User: The target is CheY from Cyanophyceae.

Target sequence: MANILVVDDSSLYLELARQALVDHGHQVELANNGQEALQSVANKKPDLILLDIVMPEMNGYDVLRSLKKSAENATIPVILCSTKGEDFDKYWGLKQGANAYLTKPYEPTELLLLVQEQLTAARNS

Starting minibinder sequence: QSEKERLRRKLMEEFVDELHDIVEENGGKITEEAFEEWVKKAEKKGLDYEEFRKFVKDLYNYFFGQ

Modelled complex:
Amino acid sequence: MANILVVDDSSLYLELARQALVDHGHQVELANNGQEALQSVANKKPDLILLDIVMPEMNGYDVLRSLKKSAENATIPVILCSTKGEDFDKYWGLKQGANAYLTKPYEPTELLLLVQEQLTAARNS
Amino acid sequence: QSEKERLRRKLMEEFVDELHDIVEENGGKITEEAFEEWVKKAEKKGLDYEEFRKFVKDLYNYFFGQ
Repeated sequence: MANILVVDDSSLYLELARQALVDHGHQVELANNGQEALQSVANKKPDLILLDIVMPEMNGYDVLRSLKKSAENATIPVILCSTKGEDFDKYWGLKQGANAYLTKPYEPTELLLLVQEQLTAARNS
Repeated sequence: QSEKERLRRKLMEEFVDELHDIVEENGGKITEEAFEEWVKKAEKKGLDYEEFRKFVKDLYNYFFGQ
């Protein structure tokens, strides 16, 4: 269905997301840090990015900012992911240019629904 | 009722928007002094509660942490 980049420094969340997305018919690329994520985007533009916020050195907001500097990549829908699920953190993430916000821990079905919503929104805009 | 909650949310959005503008004008950065002034301003306007303080702590780590 779509090419999805999952970015998370947790091997647990990388595998959780990969398994759910592949089982639902998506192609998945993985990155375990921000530098690797940006290289992956440059190599192959994904249809959607699931992006963890808290990562060492280059956090998710740094990655998001870098994506938005490129006209080609600025339109890629980004779902931010974090244990920080309060209204302030969500609003801040959306102001940074994210399209949606997923709070850890999440169920695979919650991820799949949000991914489908964002892929649909991107196709219809 | 929910009018008080809507006013609080609108105030939150205004202050988060203000912080975003400061950070964007400074290339994604902010000084500790400017951050502290923003915090004090928000607290004086009624954002001095647990959720706001947690957010401030998160942002402090984001901007000034390792």

Reply: The structures and binding effects here are all computed estimates that experiments would have to confirm.

User: What happens with D to R at position 58 and Y to Q at position 62 of the binder?

Reply: The pair is predicted to strengthen binding, and the variant becomes the parent, the design that further replacements build on. In helix 3, binder D58 forms a salt bridge with target K84 but lies near the negative D89. R58 still rests against K84 and pairs with both E86 and D89, so a positive charge seems to suit this mostly acidic patch. Binder Q62 keeps the tyrosine's contact with target Y61 and gives up N59.

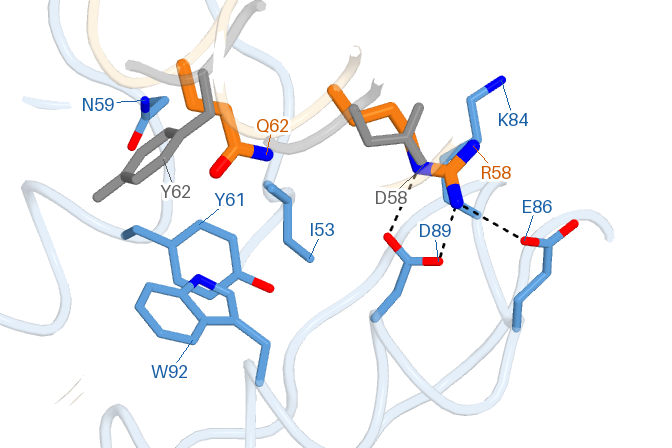
D to R at position 58 and Y to Q at position 62 near target Y61, K84, E86 and D89, with old side chains gray, new ones orange and target residues blue. In every panel, a dashed line is a polar contact in that particular model; some don't hold up in repeat predictions, and the text doesn't count them.

User: How about E to Y at position 51 and F to L at position 55?

Reply: This step is computed to be strongly unfavorable, so the parent stays. In helix 3, E51 lies against target E86 and F88, while F55 contacts target F88, D89 and W92. The variant cannot be placed reliably, leaving its contacts unknown. Losing a ring that meets two target aromatics is one plausible cost.

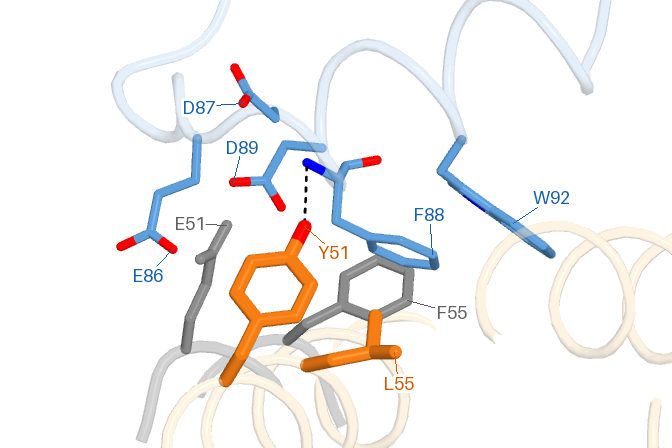
E to Y at position 51 and F to L at position 55, beside target E86, F88 and W92.

User: And H to S at position 20 with K to R at position 54?

Reply: The modelled interface improves greatly, and both are carried forward. S20 in helix 1 does what the histidine does, touching target K95 and hydrogen bonding to Q96. In helix 3, K54 has no lasting partner, whereas R54 forms a salt bridge with target E86. That bridge may explain the gain, though the step does not separate the two replacements.

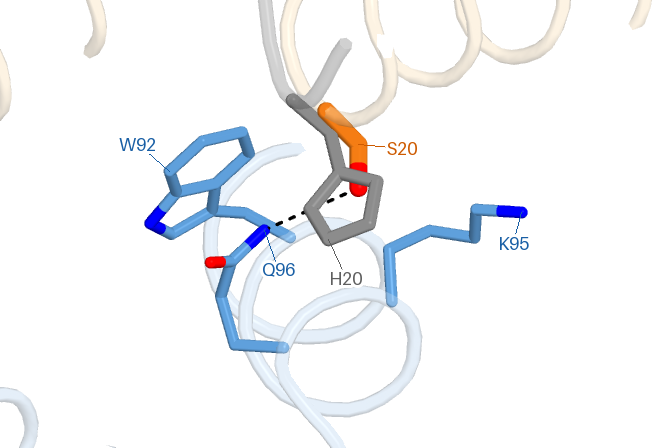
H to S at position 20, with target W92, K95 and Q96.

User: What about E to M at position 13, V to A at position 16 and F to I at position 52?

Reply: Together they are predicted to be very harmful, and none is kept. In the parent, E13 meets target Y91, F52 meets target F88, and V16 touches both of those rings and W92. No dependable bound structure emerges for the variant. Smaller side chains at 16 and 52 may leave this aromatic cluster poorly covered.

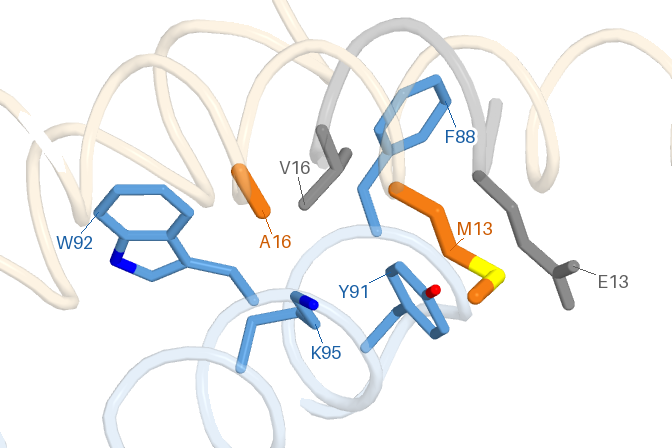
V to A at position 16 and E to M at position 13, overlaid on the parent's pose near target F88, Y91, W92 and K95.

User: Suppose the step is S to T at position 20, K to I at position 45 and E to K at position 51.

Reply: That variant is predicted to bind much more weakly and is dropped. The parent's S20 hydrogen bonds to target Q96, its E51 hydrogen bonds to the backbone of target D87, and its K45 in helix 2 has no regular contact. Lysine might seem a natural match for target E86 and D87, but the variant's placement is too uncertain to show any pairing or identify the cause.

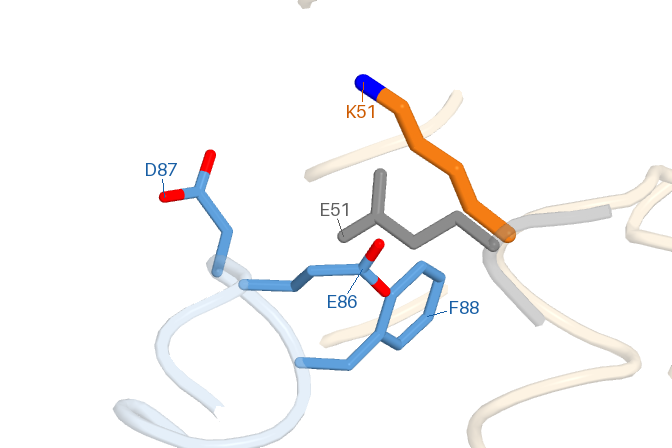
E to K at position 51, near target E86, D87 and F88.

User: What do S to D at position 20 and Y to M at position 49 do?

Reply: They are predicted to weaken binding, so the parent stands. Binder D20 preserves the serine's contacts with target K95 and Q96. In the binder's loop, Y49 leans on target F88, while M49 finds no stable partner. The lost ring contact is the likelier cost, although the added charge could also matter.

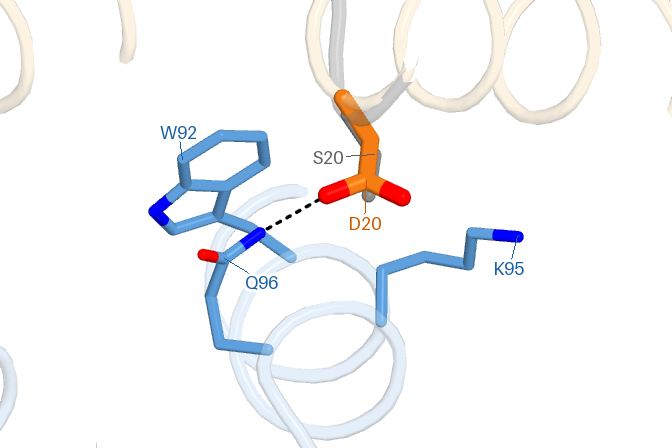
S to D at position 20, alongside target W92, K95 and Q96.

User: How do M to I at position 12 and G to Y at position 28 fare?

Reply: The modelled interface deteriorates sharply, and neither is retained. M12 in helix 1 spans target D87, F88 and Y91, but the shorter, branched I12 reaches only the two rings. Binder Y28 settles against target R65, which G28 only grazes. Either the reduced reach or the loss of a flexible loop glycine could outweigh that added contact.

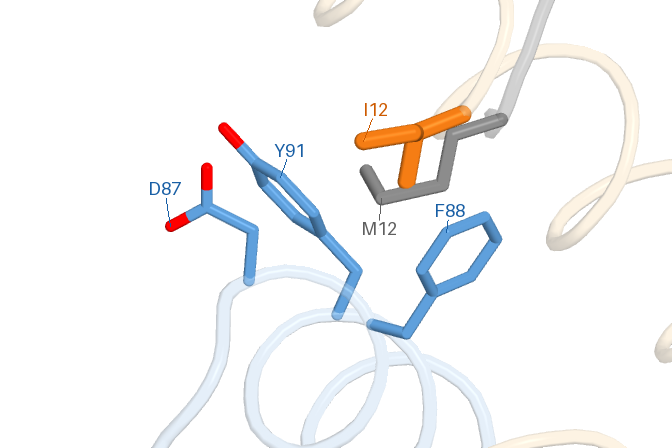
M to I at position 12, with target D87, F88 and Y91.

User: What follows from R to P at position 9 and F to V at position 52?

Reply: The combination is computed to be highly unfavorable and is set aside. Binder R9 forms a salt bridge with target D87, whereas P9 merely brushes Y91. V52 still touches target F88, but surrounding contacts shift. Binder R8 takes over the bridge, F15 reaches target F88 and V16 reaches target K95, while D17 loses target Y91 and Y49 loses target F88. Proline may distort helix 1, and valine may fill the phenylalanine's space poorly.

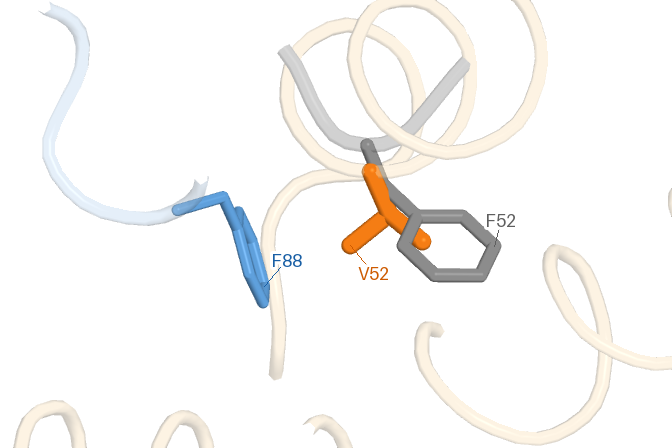
F to V at position 52, next to target F88.

User: And L to I at position 59 with N to K at position 61?

Reply: This step is predicted to be helpful and gives the new parent. In helix 3, I59 sits against target W92 as the leucine does, and neither N61 nor K61 holds a target contact. Binder E51 gains a hydrogen bond to the backbone of target F88. A subtle adjustment of the helix is possible, but the contacts at the replaced positions do not explain the gain.

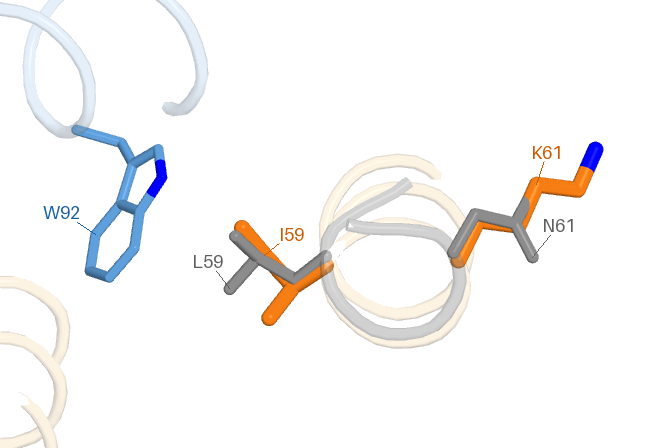
L to I at position 59 and N to K at position 61, with target W92.

User: What about G to P at position 27, R to N at position 54 and F to Y at position 55?

Reply: These are predicted to weaken binding greatly, leaving the parent in place. Its loop residue G27 skims target R65, R54 pairs with target E86, and F55 lies against target F88 and W92. With no trustworthy arrangement for the variant, the reasons are inferences: proline restricts the loop, asparagine removes the charge, and tyrosine brings a hydroxyl into a hydrophobic contact.

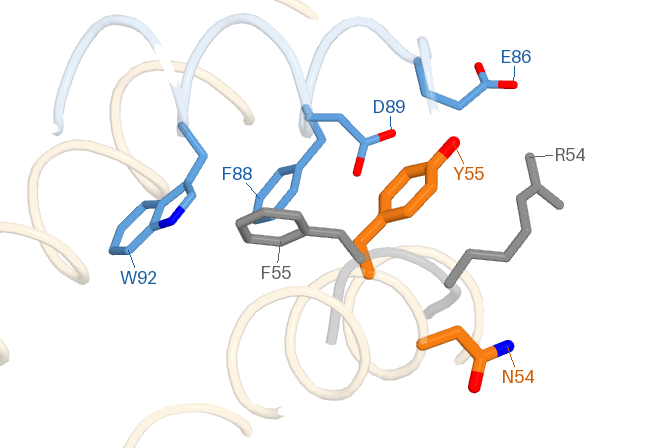
F to Y at position 55 and R to N at position 54, near target E86, F88, D89 and W92.

User: How does D to S at position 17 with E to L at position 51 compare?

Reply: It is computed to be far less favorable than the parent, which stays. D17 in helix 1 hydrogen bonds to target Y91 and forms a salt bridge with K95, while S17 hardly reaches either. Binder L51 still touches target E86 and F88 but lacks the glutamate's hydrogen bonds to the target backbone, and binder L47 loses F88. Removing polar anchors from two helices at once may be the problem.

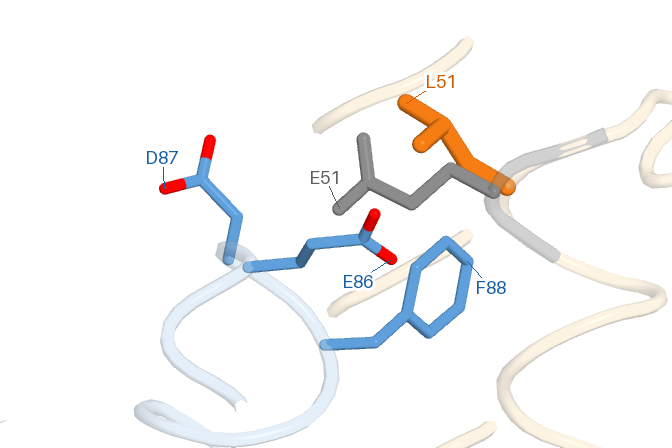
E to L at position 51, beside target E86, D87 and F88.

User: What happens with R to K at position 9, E to I at position 13 and E to A at position 51?

Reply: The variant is predicted to bind more tightly and becomes the parent. Binder K9 loses the arginine's salt bridge with target D87, while I13 keeps the contact with target Y91 using a hydrophobic side chain. Binder A51 only grazes target E86 and F88, giving up the backbone hydrogen bonds but also removing a negative charge near E86 and D87. Less repulsion and a more suitable partner for Y91 may outweigh the lost bonds.

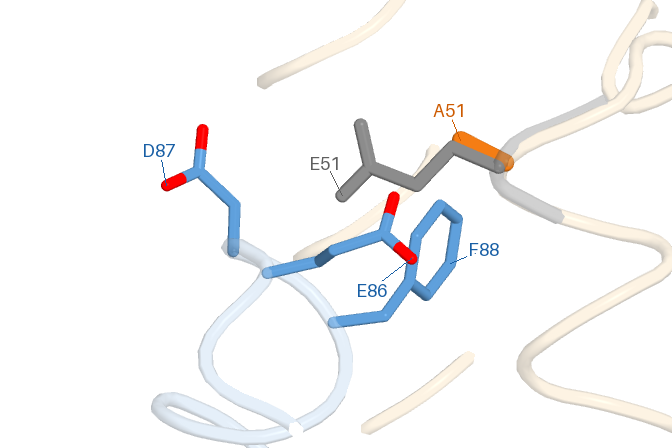
E to A at position 51, with target E86, D87 and F88.

User: And L to N at position 47 with R to K at position 58?

Reply: The modelled interface deteriorates markedly, so both are discarded. Binder loop residue L47 rests on target F88, which the polar N47 scarcely meets. K58 keeps the salt bridges with target E86 and D89 but no longer lies against K84. Elsewhere, binder A51 gains contact with target F88 and S20 loses its hydrogen bond to target Q96. Lost packing may contribute, since the salt bridges at 58 survive.

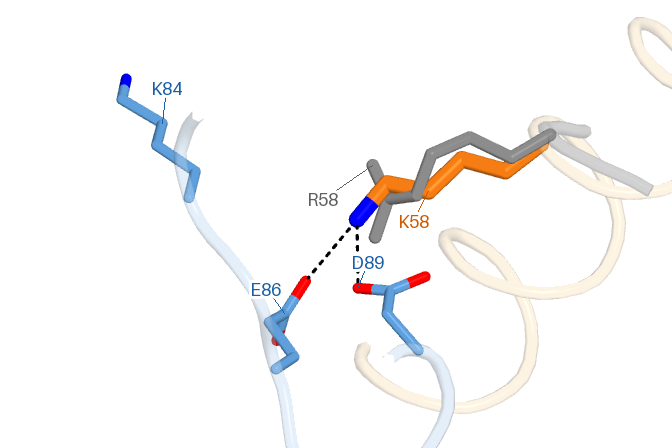
R to K at position 58, near target K84, E86 and D89.

User: What do K to E at position 10 and D to A at position 21 do?

Reply: They are predicted to be harmful and are not kept. Neither helix 1 position engages the target consistently before or after, so the contacts do not account for the result.

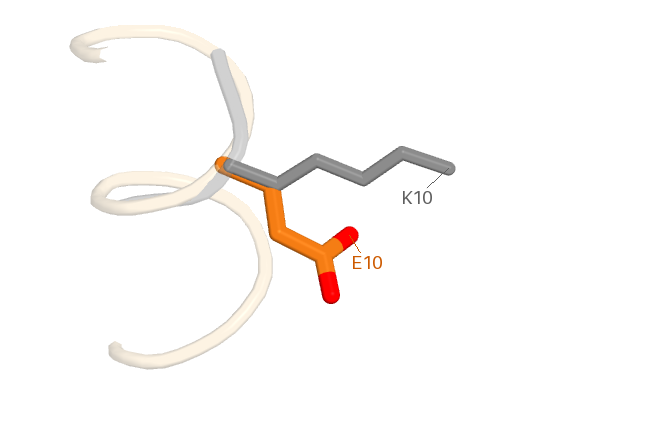
K to E at position 10, with no target residue close enough to draw.

User: How about Y to M at position 49 and F to L at position 52?

Reply: Much weaker binding is predicted, and the parent remains. Both original rings touch target F88. L52 keeps that contact and binder A51 gains one, but M49 again loses it. Both variants carrying M49 fare worse, which suggests that the tyrosine matters, though neither tests it alone.

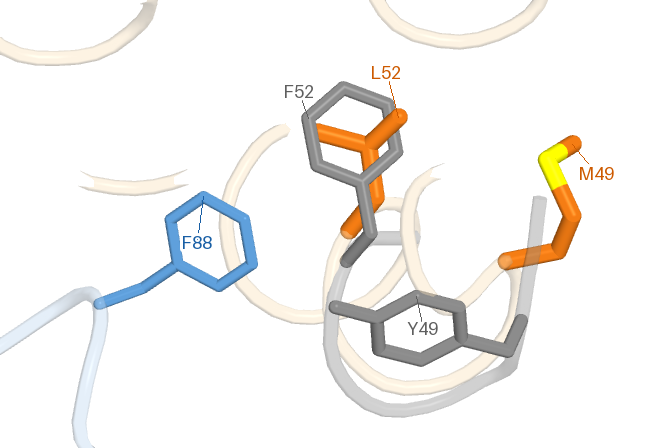
F to L at position 52 and Y to M at position 49, around target F88.

User: What comes of A to Y at position 51 and F to Y at position 63?

Reply: This pair is computed to be very unfavorable and is not adopted. Binder Y51 lies against target E86, which the alanine only brushes, and Y63 keeps the phenylalanine's contact with target W92. The contacts show no clear cause. A bulky ring may fit poorly at 51, or the hydroxyl at 63 may be costly to bury.

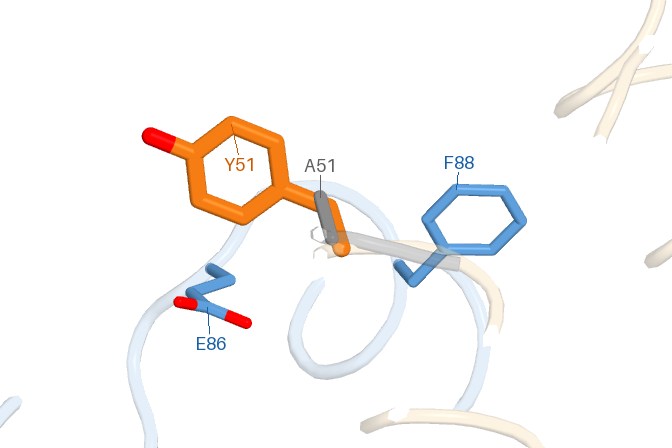
A to Y at position 51, beside target E86 and F88.

User: And L to R at position 7 with K to E at position 41?

Reply: The step is predicted to be harmless but offers no clear gain, so the parent is unchanged. These positions, in helices 1 and 2, make no persistent target contact with either side chain, which fits the neutral outcome.

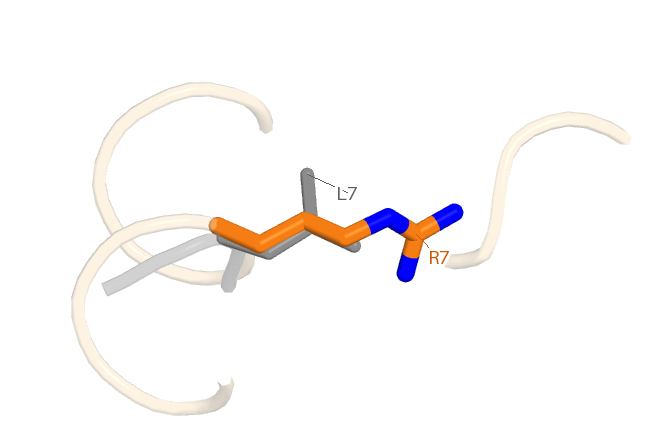
L to R at position 7, with no target residue near enough to show.

User: Which design comes out best overall?

Reply: It is the current parent, predicted to bind far more tightly than the start, with a confidently modelled interface. It carries K9, I13, S20, A51, R54, R58, I59, K61 and Q62.

Final sequence: QSEKERLRKKLMIEFVDELSDIVEENGGKITEEAFEEWVKKAEKKGLDYEAFRRFVKRIYKQFFGQ

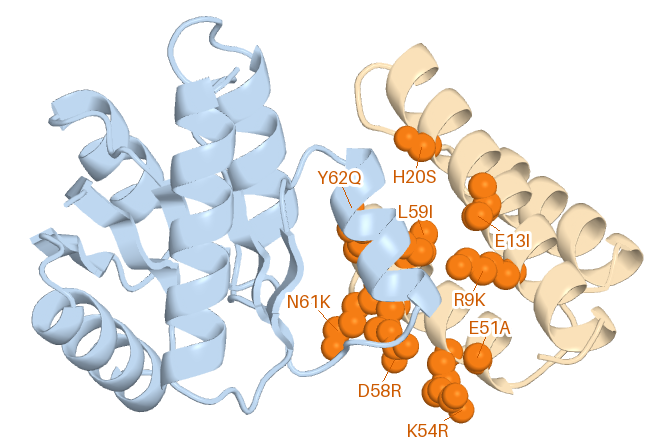
The whole final complex, with the target pale blue, the binder pale orange and side chains that differ from the start as orange spheres.

User: What does this target want from a binder?

Reply: The predictions favor hydrophobic cover for target F88, Y91 and W92. Binder M12, I13, V16 and L19 supply it from helix 1, L47 and Y49 from the loop, and F52, F55, I59 and F63 from helix 3.

Around that core they favor complementary charges: arginines at binder positions 54 and 58 for the acidic patch of target E86 and D89, and acids at 17 and 24 for target K95 and R65. Hydrogen bonds complete the rim, from binder D17 to target Y91, S20 to Q96, Q62 to W92 and the G27 backbone to R65. At binder position 51, the preferred design has a small, neutral alanine.

Because the replacements come in groups, individual lessons remain tentative. The predictions disfavor variants that shrink V16 or D17, remove the rings at 49, 52 or 55, add polarity at 47, 55 or 63, put tyrosine, leucine or lysine at 51, or introduce proline at 9 or 27.